Student: The target is a DUF5329 domain-containing protein from Ferrimonas.

Target sequence: MRLSGFALLLLFALPLRAETDPAEEAAIQYLLSQVEQSPCQFVRNGKAYDGEDARAHIERKYRYILGKGHTLDAEAFIEHAASESSFTGRDYQIQCPQQPVEPSADWLKRKLQQYRASQP

Starting minibinder sequence: QPSEFDRKYLRLTYDKKKKLLYLRIGGQDYTVAADDMDIMAEVMKSHIPDPEILKRVKQELEEFLEKAAGKPPDGIYTIIVRIQ

Backbone model:
Amino acid sequence: MRLSGFALLLLFALPLRAETDPAEEAAIQYLLSQVEQSPCQFVRNGKAYDGEDARAHIERKYRYILGKGHTLDAEAFIEHAASESSFTGRDYQIQCPQQPVEPSADWLKRKLQQYRASQP
Amino acid sequence: QPSEFDRKYLRLTYDKKKKLLYLRIGGQDYTVAADDMDIMAEVMKSHIPDPEILKRVKQELEEFLEKAAGKPPDGIYTIIVRIQ
Repeated sequence: MRLSGFALLLLFALPLRAETDPAEEAAIQYLLSQVEQSPCQFVRNGKAYDGEDARAHIERKYRYILGKGHTLDAEAFIEHAASESSFTGRDYQIQCPQQPVEPSADWLKRKLQQYRASQP
Repeated sequence: QPSEFDRKYLRLTYDKKKKLLYLRIGGQDYTVAADDMDIMAEVMKSHIPDPEILKRVKQELEEFLEKAAGKPPDGIYTIIVRIQ
């Protein structure tokens, strides 16, 4: 009985791409939670969304990028999933209560800075 | 294996009533909510490696969707765009 098919399947199944660093995944999940919990309005392509809808959209885009075998640190996550429309190229914007409108990327970078400063 | 047509063209169908986009690209079919067009753009990026072609295709689809916005709300509208 030959086992050559099993050897080919094992070679074919070898992981050839890096997984996201668990520390970076934790940072990304923190950013997604900050979006979800925020009292802010998130504007993309001329339409405003609450934090739950914005989190869901950013997370779908992030998971599609991961499904293509890319790995992202938290900075790359902000740049590629949470900064601008992949369709129109327009910047995502955020309007928090009593604050000026700003790019969502700038808001997220500050949250990331705070998160990283809070880590041991 | 994708047909020669599937290698050269994408097809986008907009169902205005359901607010759904049906994308056929690279011989694969995708369904996306109309206000999730950024997800559609990520799908297109994975099938159209040339950034200049991708830019042109996005412009054609944006123009199509803008025109479709002015059409009857129960309509189904389709465009075929060259991707090579």

Tutor: Every structure and outcome here is a computed prediction, unconfirmed by experiment.

Student: Which direction does binding move with D36Q+M40F in the binder?

Tutor: Sharply downward, by prediction. In the starting design, our baseline, loop residue D36 forms salt bridges with target R44 and R60, while M40 in helix 2 rests against target F87. The variant has no reliable placement. Losing the negative charge or adding a rigid ring could each be responsible.

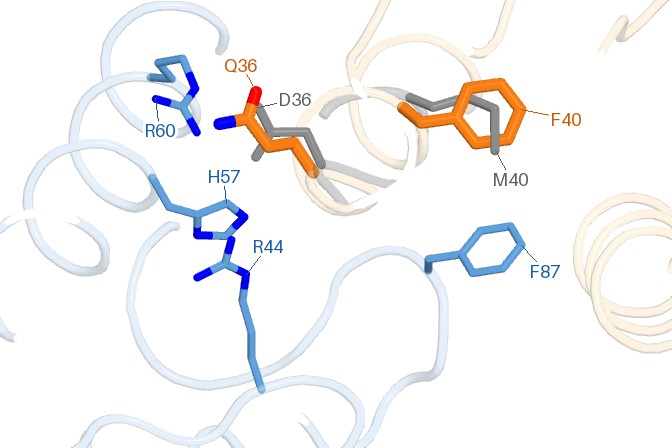
D36Q+M40F overlaid on the baseline pose, with old side chains gray, new ones orange, and target R44, H57, R60 and F87 blue. Here and below, any dashes link polar atoms that lie close in one sampled model; only those that persist from model to model count as bonds in the text.

Student: Would you say E42D+V43I pushes affinity up or down?

Tutor: Far down, in the prediction. On helix 2, E42 lies against target K61 and Y64, hydrogen-bonds to S86 and pairs with K68. Binder V43 also touches Y64. No convincing complex emerges. Aspartate keeps the charge but may lack the reach, though isoleucine's added bulk could matter too.

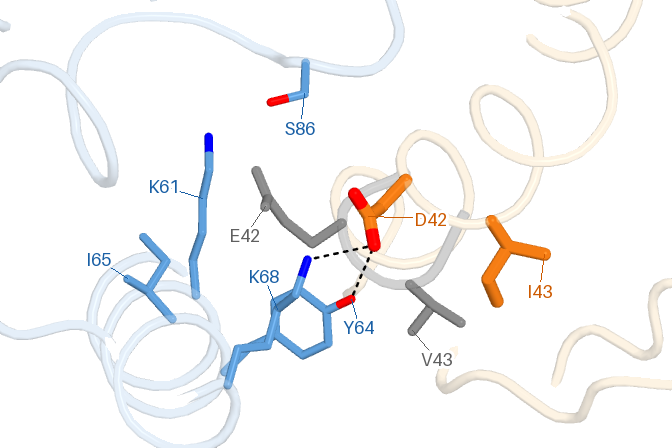
E42D+V43I near target K61, Y64, K68 and S86.

Student: Tighter or looser binding after I39L?

Tutor: Much looser, as modelled. I39 in helix 2 leans on target R60 and K61, whose long side chains offer nonpolar surface. With leucine, this design's placement is uncertain, and the contacts don't explain why so modest a change costs so much.

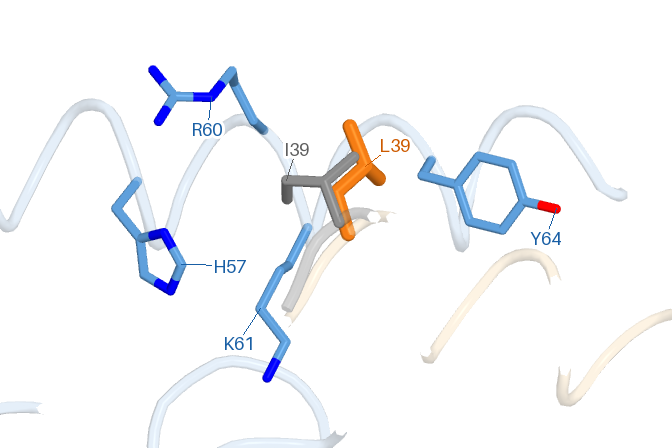
I39L near target H57, R60, K61 and Y64.

Student: Say whether E42K+K58Y raises binding.

Tutor: It doesn't; predicted binding falls steeply, leaving no dependable pose. E42K puts a positive charge beside target K61 and K68, which probably repel it. K58Y removes a helix 3 lysine that hydrogen-bonds to the backbone of target S86. This round can't separate the two.

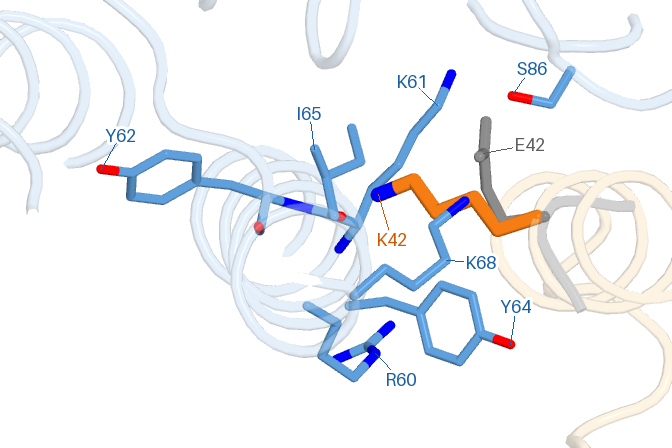
E42K overlaid on the baseline pose, near target K61, Y64, K68 and S86.

Student: Is the M37T+E62M variant worse at binding the target than the baseline?

Tutor: No, it is predicted to be better, and becomes the baseline. T37 in helix 2 touches target F87, as methionine did. In helix 3, position 62 keeps F87 but trades a salt bridge with target R90 for contact with T88. Binder D35 also gains a hydrogen bond to target Y49. An uncharged neighbour may suit the F87 ring better than glutamate, but either substitution could supply the gain.

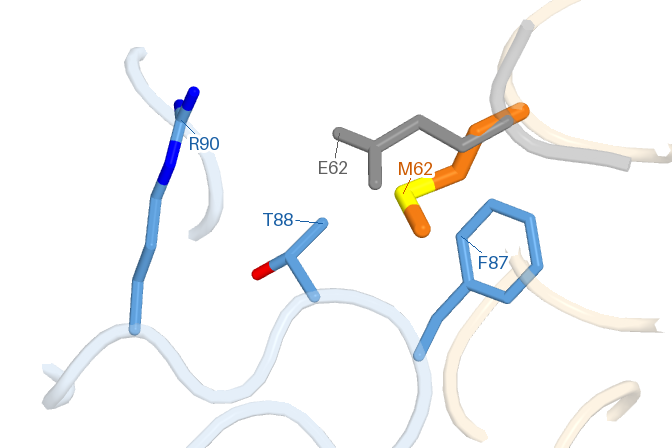
E62M near target F87, T88 and R90.

Student: Which way does binding move with M40L?

Tutor: Downward, by prediction. M40 sits against target F87, whereas leucine only grazes it. Binder M44 now meets the ring, and M62 loses target T88. Methionine's longer, flexible chain probably reaches where branched leucine cannot.

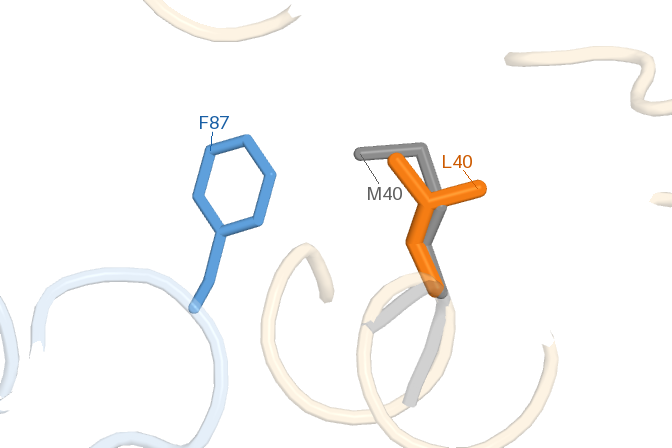
M40L beside target F87.

Student: I'd welcome your opinion on whether K58Y alone pushes affinity up or down.

Tutor: Down, by a large computed margin. Tyrosine keeps contact with target F87 but loses lysine's hydrogen bond to the S86 backbone. That suggests the amine at lysine's tip matters, and an aromatic ring doesn't compensate.

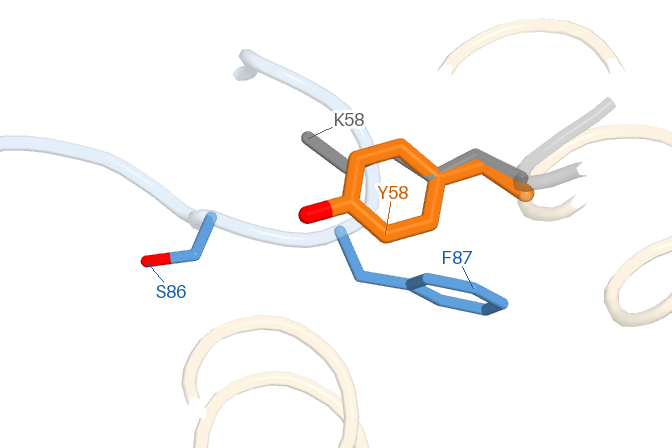
K58Y beside target S86 and F87.

Student: Tighter or looser after D36Y+A41V?

Tutor: Far looser is the prediction, with no trustworthy arrangement of the pair. Tyrosine cannot keep D36's salt bridge to target R60. A41 in helix 2 nestles against target S86 and F87, where valine may be too bulky. Either could do the damage.

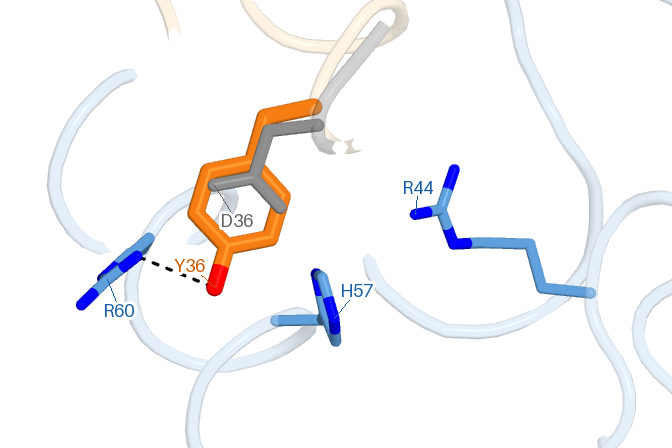
D36Y near target R44, H57 and R60.

Student: Say whether A41G+S46Y raises binding.

Tutor: It doesn't; it greatly lowers modelled binding, and the pose is unresolved. Glycine removes the methyl group facing target S86 and F87 and may loosen helix 2. On that helix, S46 hydrogen-bonds to target Y64 and touches K68, a spot that tyrosine might overcrowd.

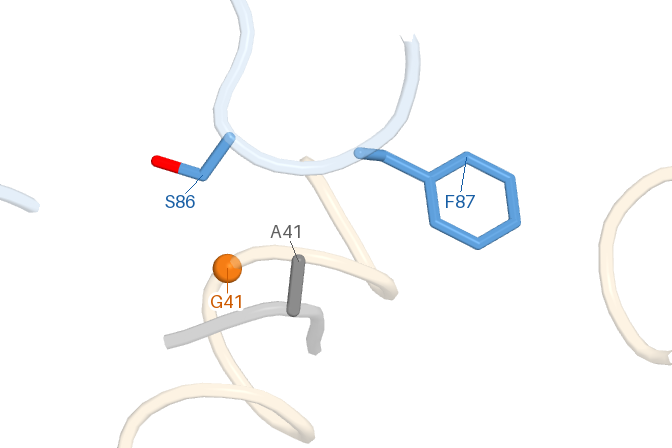
A41G overlaid on the baseline pose, beside target S86 and F87.

Student: Is L61A+L65F worse at binding than the baseline?

Tutor: No, it is expected to bind better, and both substitutions carry forward. These helix 3 positions touch target F87 before and after, while binder D35 loses its hydrogen bond to target Y49. Phenylalanine may provide ring-to-ring packing while alanine makes room for it, though neither is tried alone.

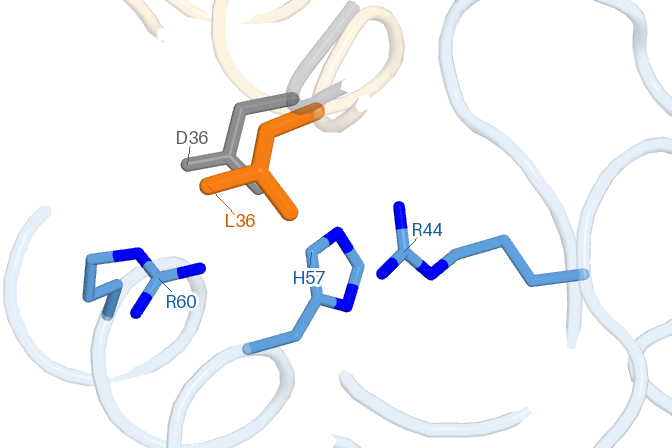
L61A+L65F around target F87.

Student: Which direction does binding move with Y14L?

Tutor: Nowhere; the prediction stays about flat. Neither residue at this strand 1 position makes lasting contact with the target, which fits the indifference. The baseline keeps Y14.

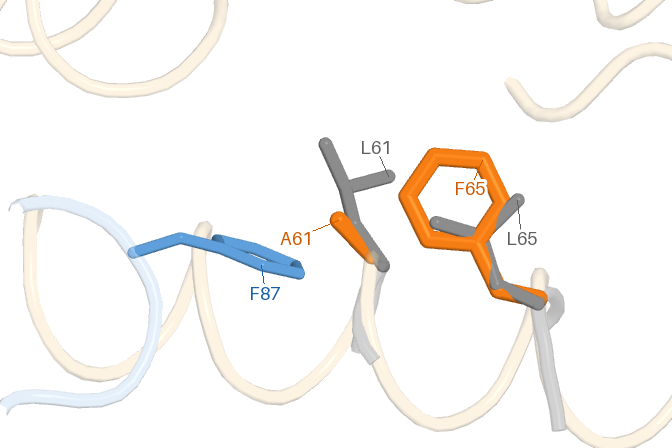
Y14L, with no target residue near enough to draw.

Student: Does I39L push affinity up or down on the present baseline?

Tutor: Up, as computed, and L39 joins the baseline. Where isoleucine meets target R60 and K61, leucine lies against Y64, a ring well suited to a hydrophobic partner. Binder S46 also picks up contact with target K68. The same substitution fares badly in round three, so its effect seems to depend on the changes since adopted at binder positions 37, 62, 61 and 65. The contacts don't show how.

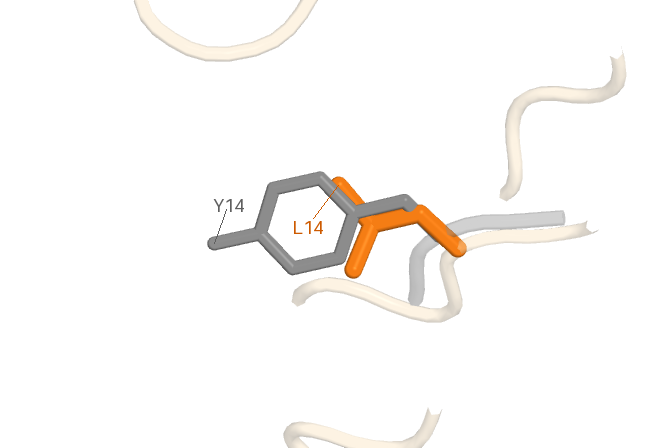

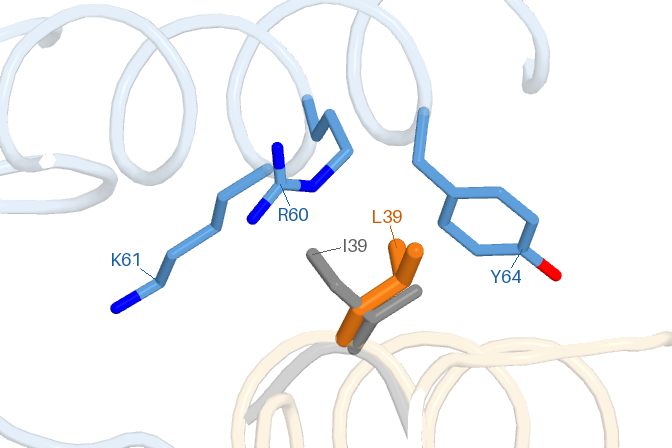

I39L near target R60, K61 and Y64.

Student: Tighter or looser binding after Y30V+L39Q?

Tutor: Much looser in the prediction, with no clear docking position. Binder Y30, on strand 3, and L39 both press against target Y64. Valine shortens one side chain and glutamine makes the other polar, so together they probably strip nonpolar cover from that ring.

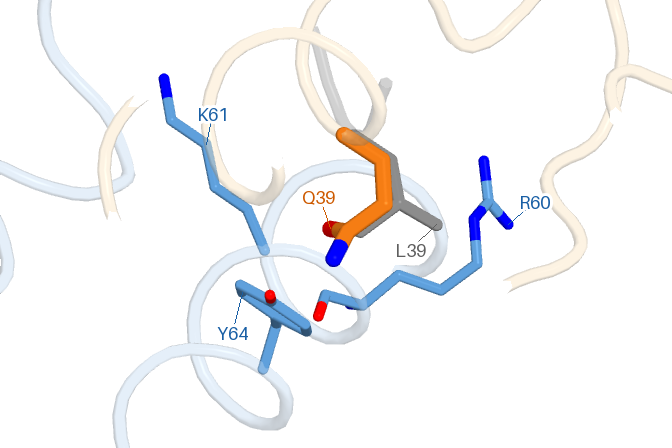
L39Q near target R60, K61 and Y64.

Student: Tell me whether M40H raises binding.

Tutor: It doesn't; expected binding drops heavily, and the binder can't be placed reliably. Histidine is stiffer and more polar than the methionine lying against target F87. Taken with M40L, this suggests the position needs both nonpolar character and flexible reach.

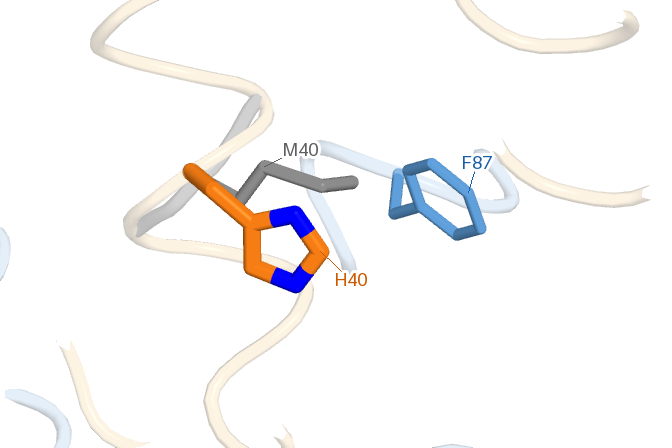
M40H beside target F87.

Student: Is the M62A variant worse at binding than the baseline?

Tutor: No, it is predicted to be roughly equivalent, so M62 stays. Alanine still touches target F87 but no longer reaches T88. The T88 contact therefore looks dispensable, and is a doubtful explanation for the earlier gain from M37T+E62M.

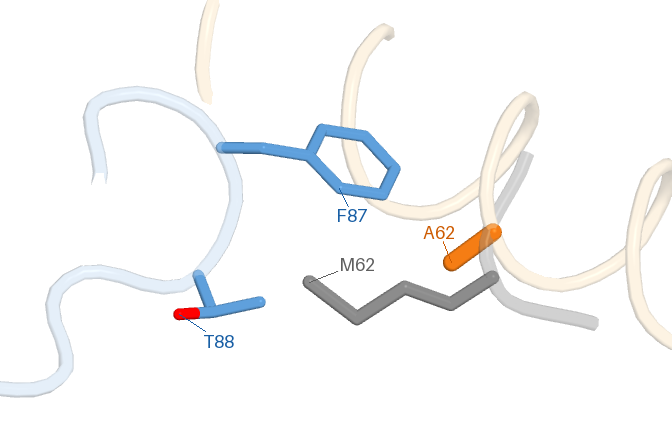
M62A beside target F87 and T88.

Student: Where does binding go with A41E+E42K?

Tutor: Far downward, as modelled, and no credible pose remains. Glutamate brings bulk and charge to A41's close fit against target S86 and F87. Lysine replaces E42, which here touches target K61, Y64 and I65 and hydrogen-bonds to S86. Crowding and repulsion from K61 are both plausible.

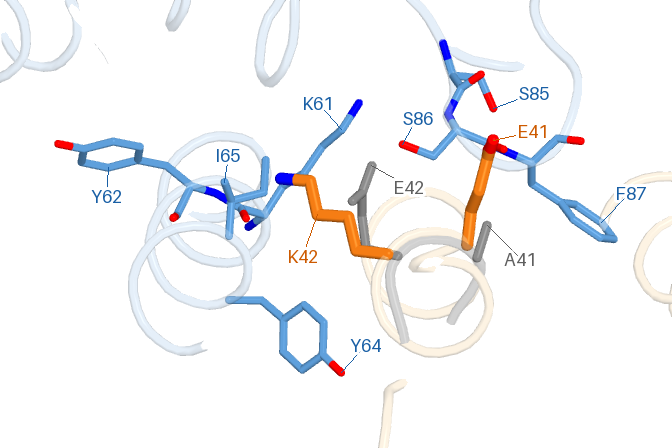
A41E+E42K overlaid on the baseline pose, near target K61, Y64, S86 and F87.

Student: In your view, does D38T+S46W push affinity up or down?

Tutor: Steeply down, by prediction, with the complex left uncertain. D38 in helix 2 sits against target H57 and hydrogen-bonds to S85, Y92 and the backbone of S86 and F87. Threonine is unlikely to reproduce that carboxylate's network. Tryptophan also removes S46's hydroxyl, which bonds to target Y64, so the blame can't be assigned.

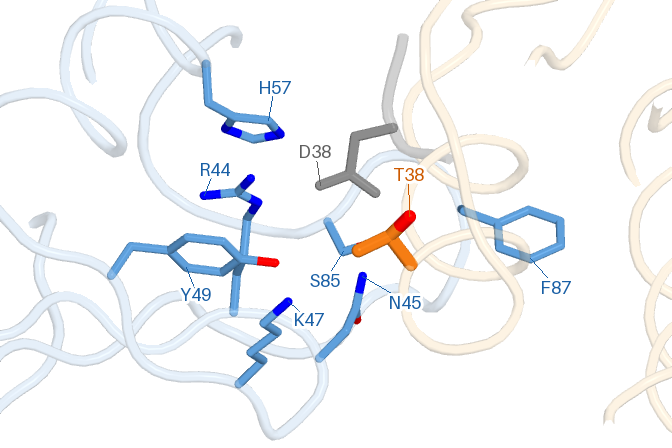
D38T overlaid on the baseline pose, near target N45, H57, S85 and F87.

Student: Tighter or looser after D35P+K58L?

Tutor: Looser, the prediction says. Loop residue D35 only brushes target Y49, and proline makes no consistent contact. L58 still touches target F87, but the S86 backbone loses its hydrogen bonds from both binder K58 and D38. The resemblance to K58Y points toward the missing lysine, although proline may contribute.

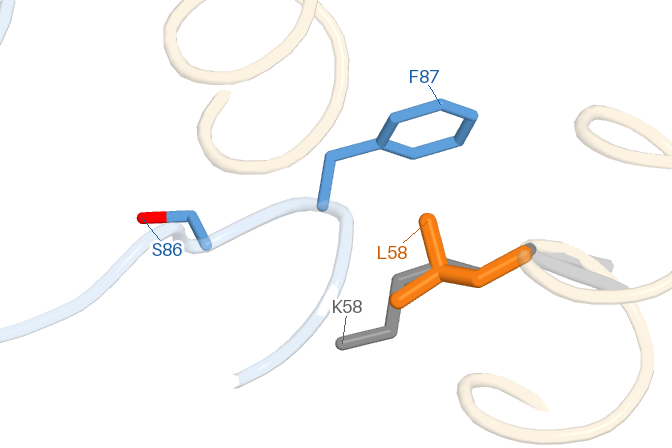
K58L beside target S86 and F87.

Student: Which design comes out best overall?

Tutor: The one carrying M37T+I39L+L61A+E62M+L65F. It is predicted to bind far better than the start, with a confidently modelled interface.

Its sequence: QPSEFDRKYLRLTYDKKKKLLYLRIGGQDYTVAADDTDLMAEVMKSHIPDPEILKRVKQEAMEFFEKAAGKPPDGIYTIIVRIQ

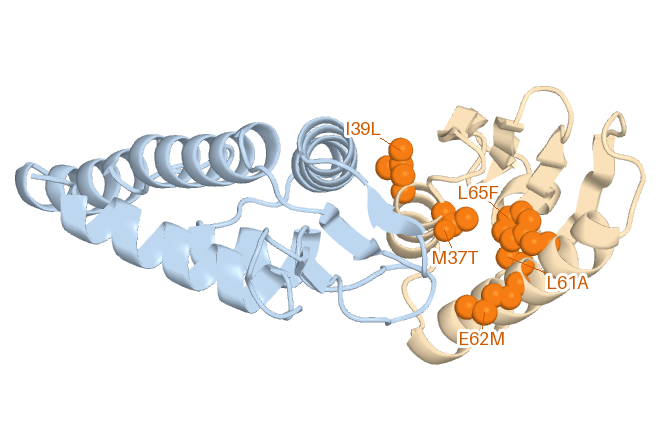
The whole final complex, with the target pale blue, the binder pale orange and side chains that differ from the start as orange spheres.

Student: What does this target want from a binder?

Tutor: The predictions favor close, largely nonpolar packing around two target rings. F87 is surrounded by binder T37, M40, A41, K58, A61, M62 and F65. Methionine is preferred at 40, small A61 with aromatic F65 beats two leucines, and 62 accepts methionine or alanine. Target Y64 is met by binder Y30, L39, E42, V43 and S46, with leucine at 39 favored only on the later baseline.

They also favor polar anchors on the target loop from S85 to F87: carboxylates at binder 38 and 42, and lysine at 58. Nearby, binder D36 pairs with target R60. K58 has the most direct support, since the others change only in double substitutions.

The predictions argue against losing those anchors, placing positive charge at 42, replacing the small residues at 41 and 46, or thinning the cover on target Y64, though most of that evidence also comes from pairs. Even a conservative substitution needs judging on the design that will carry it.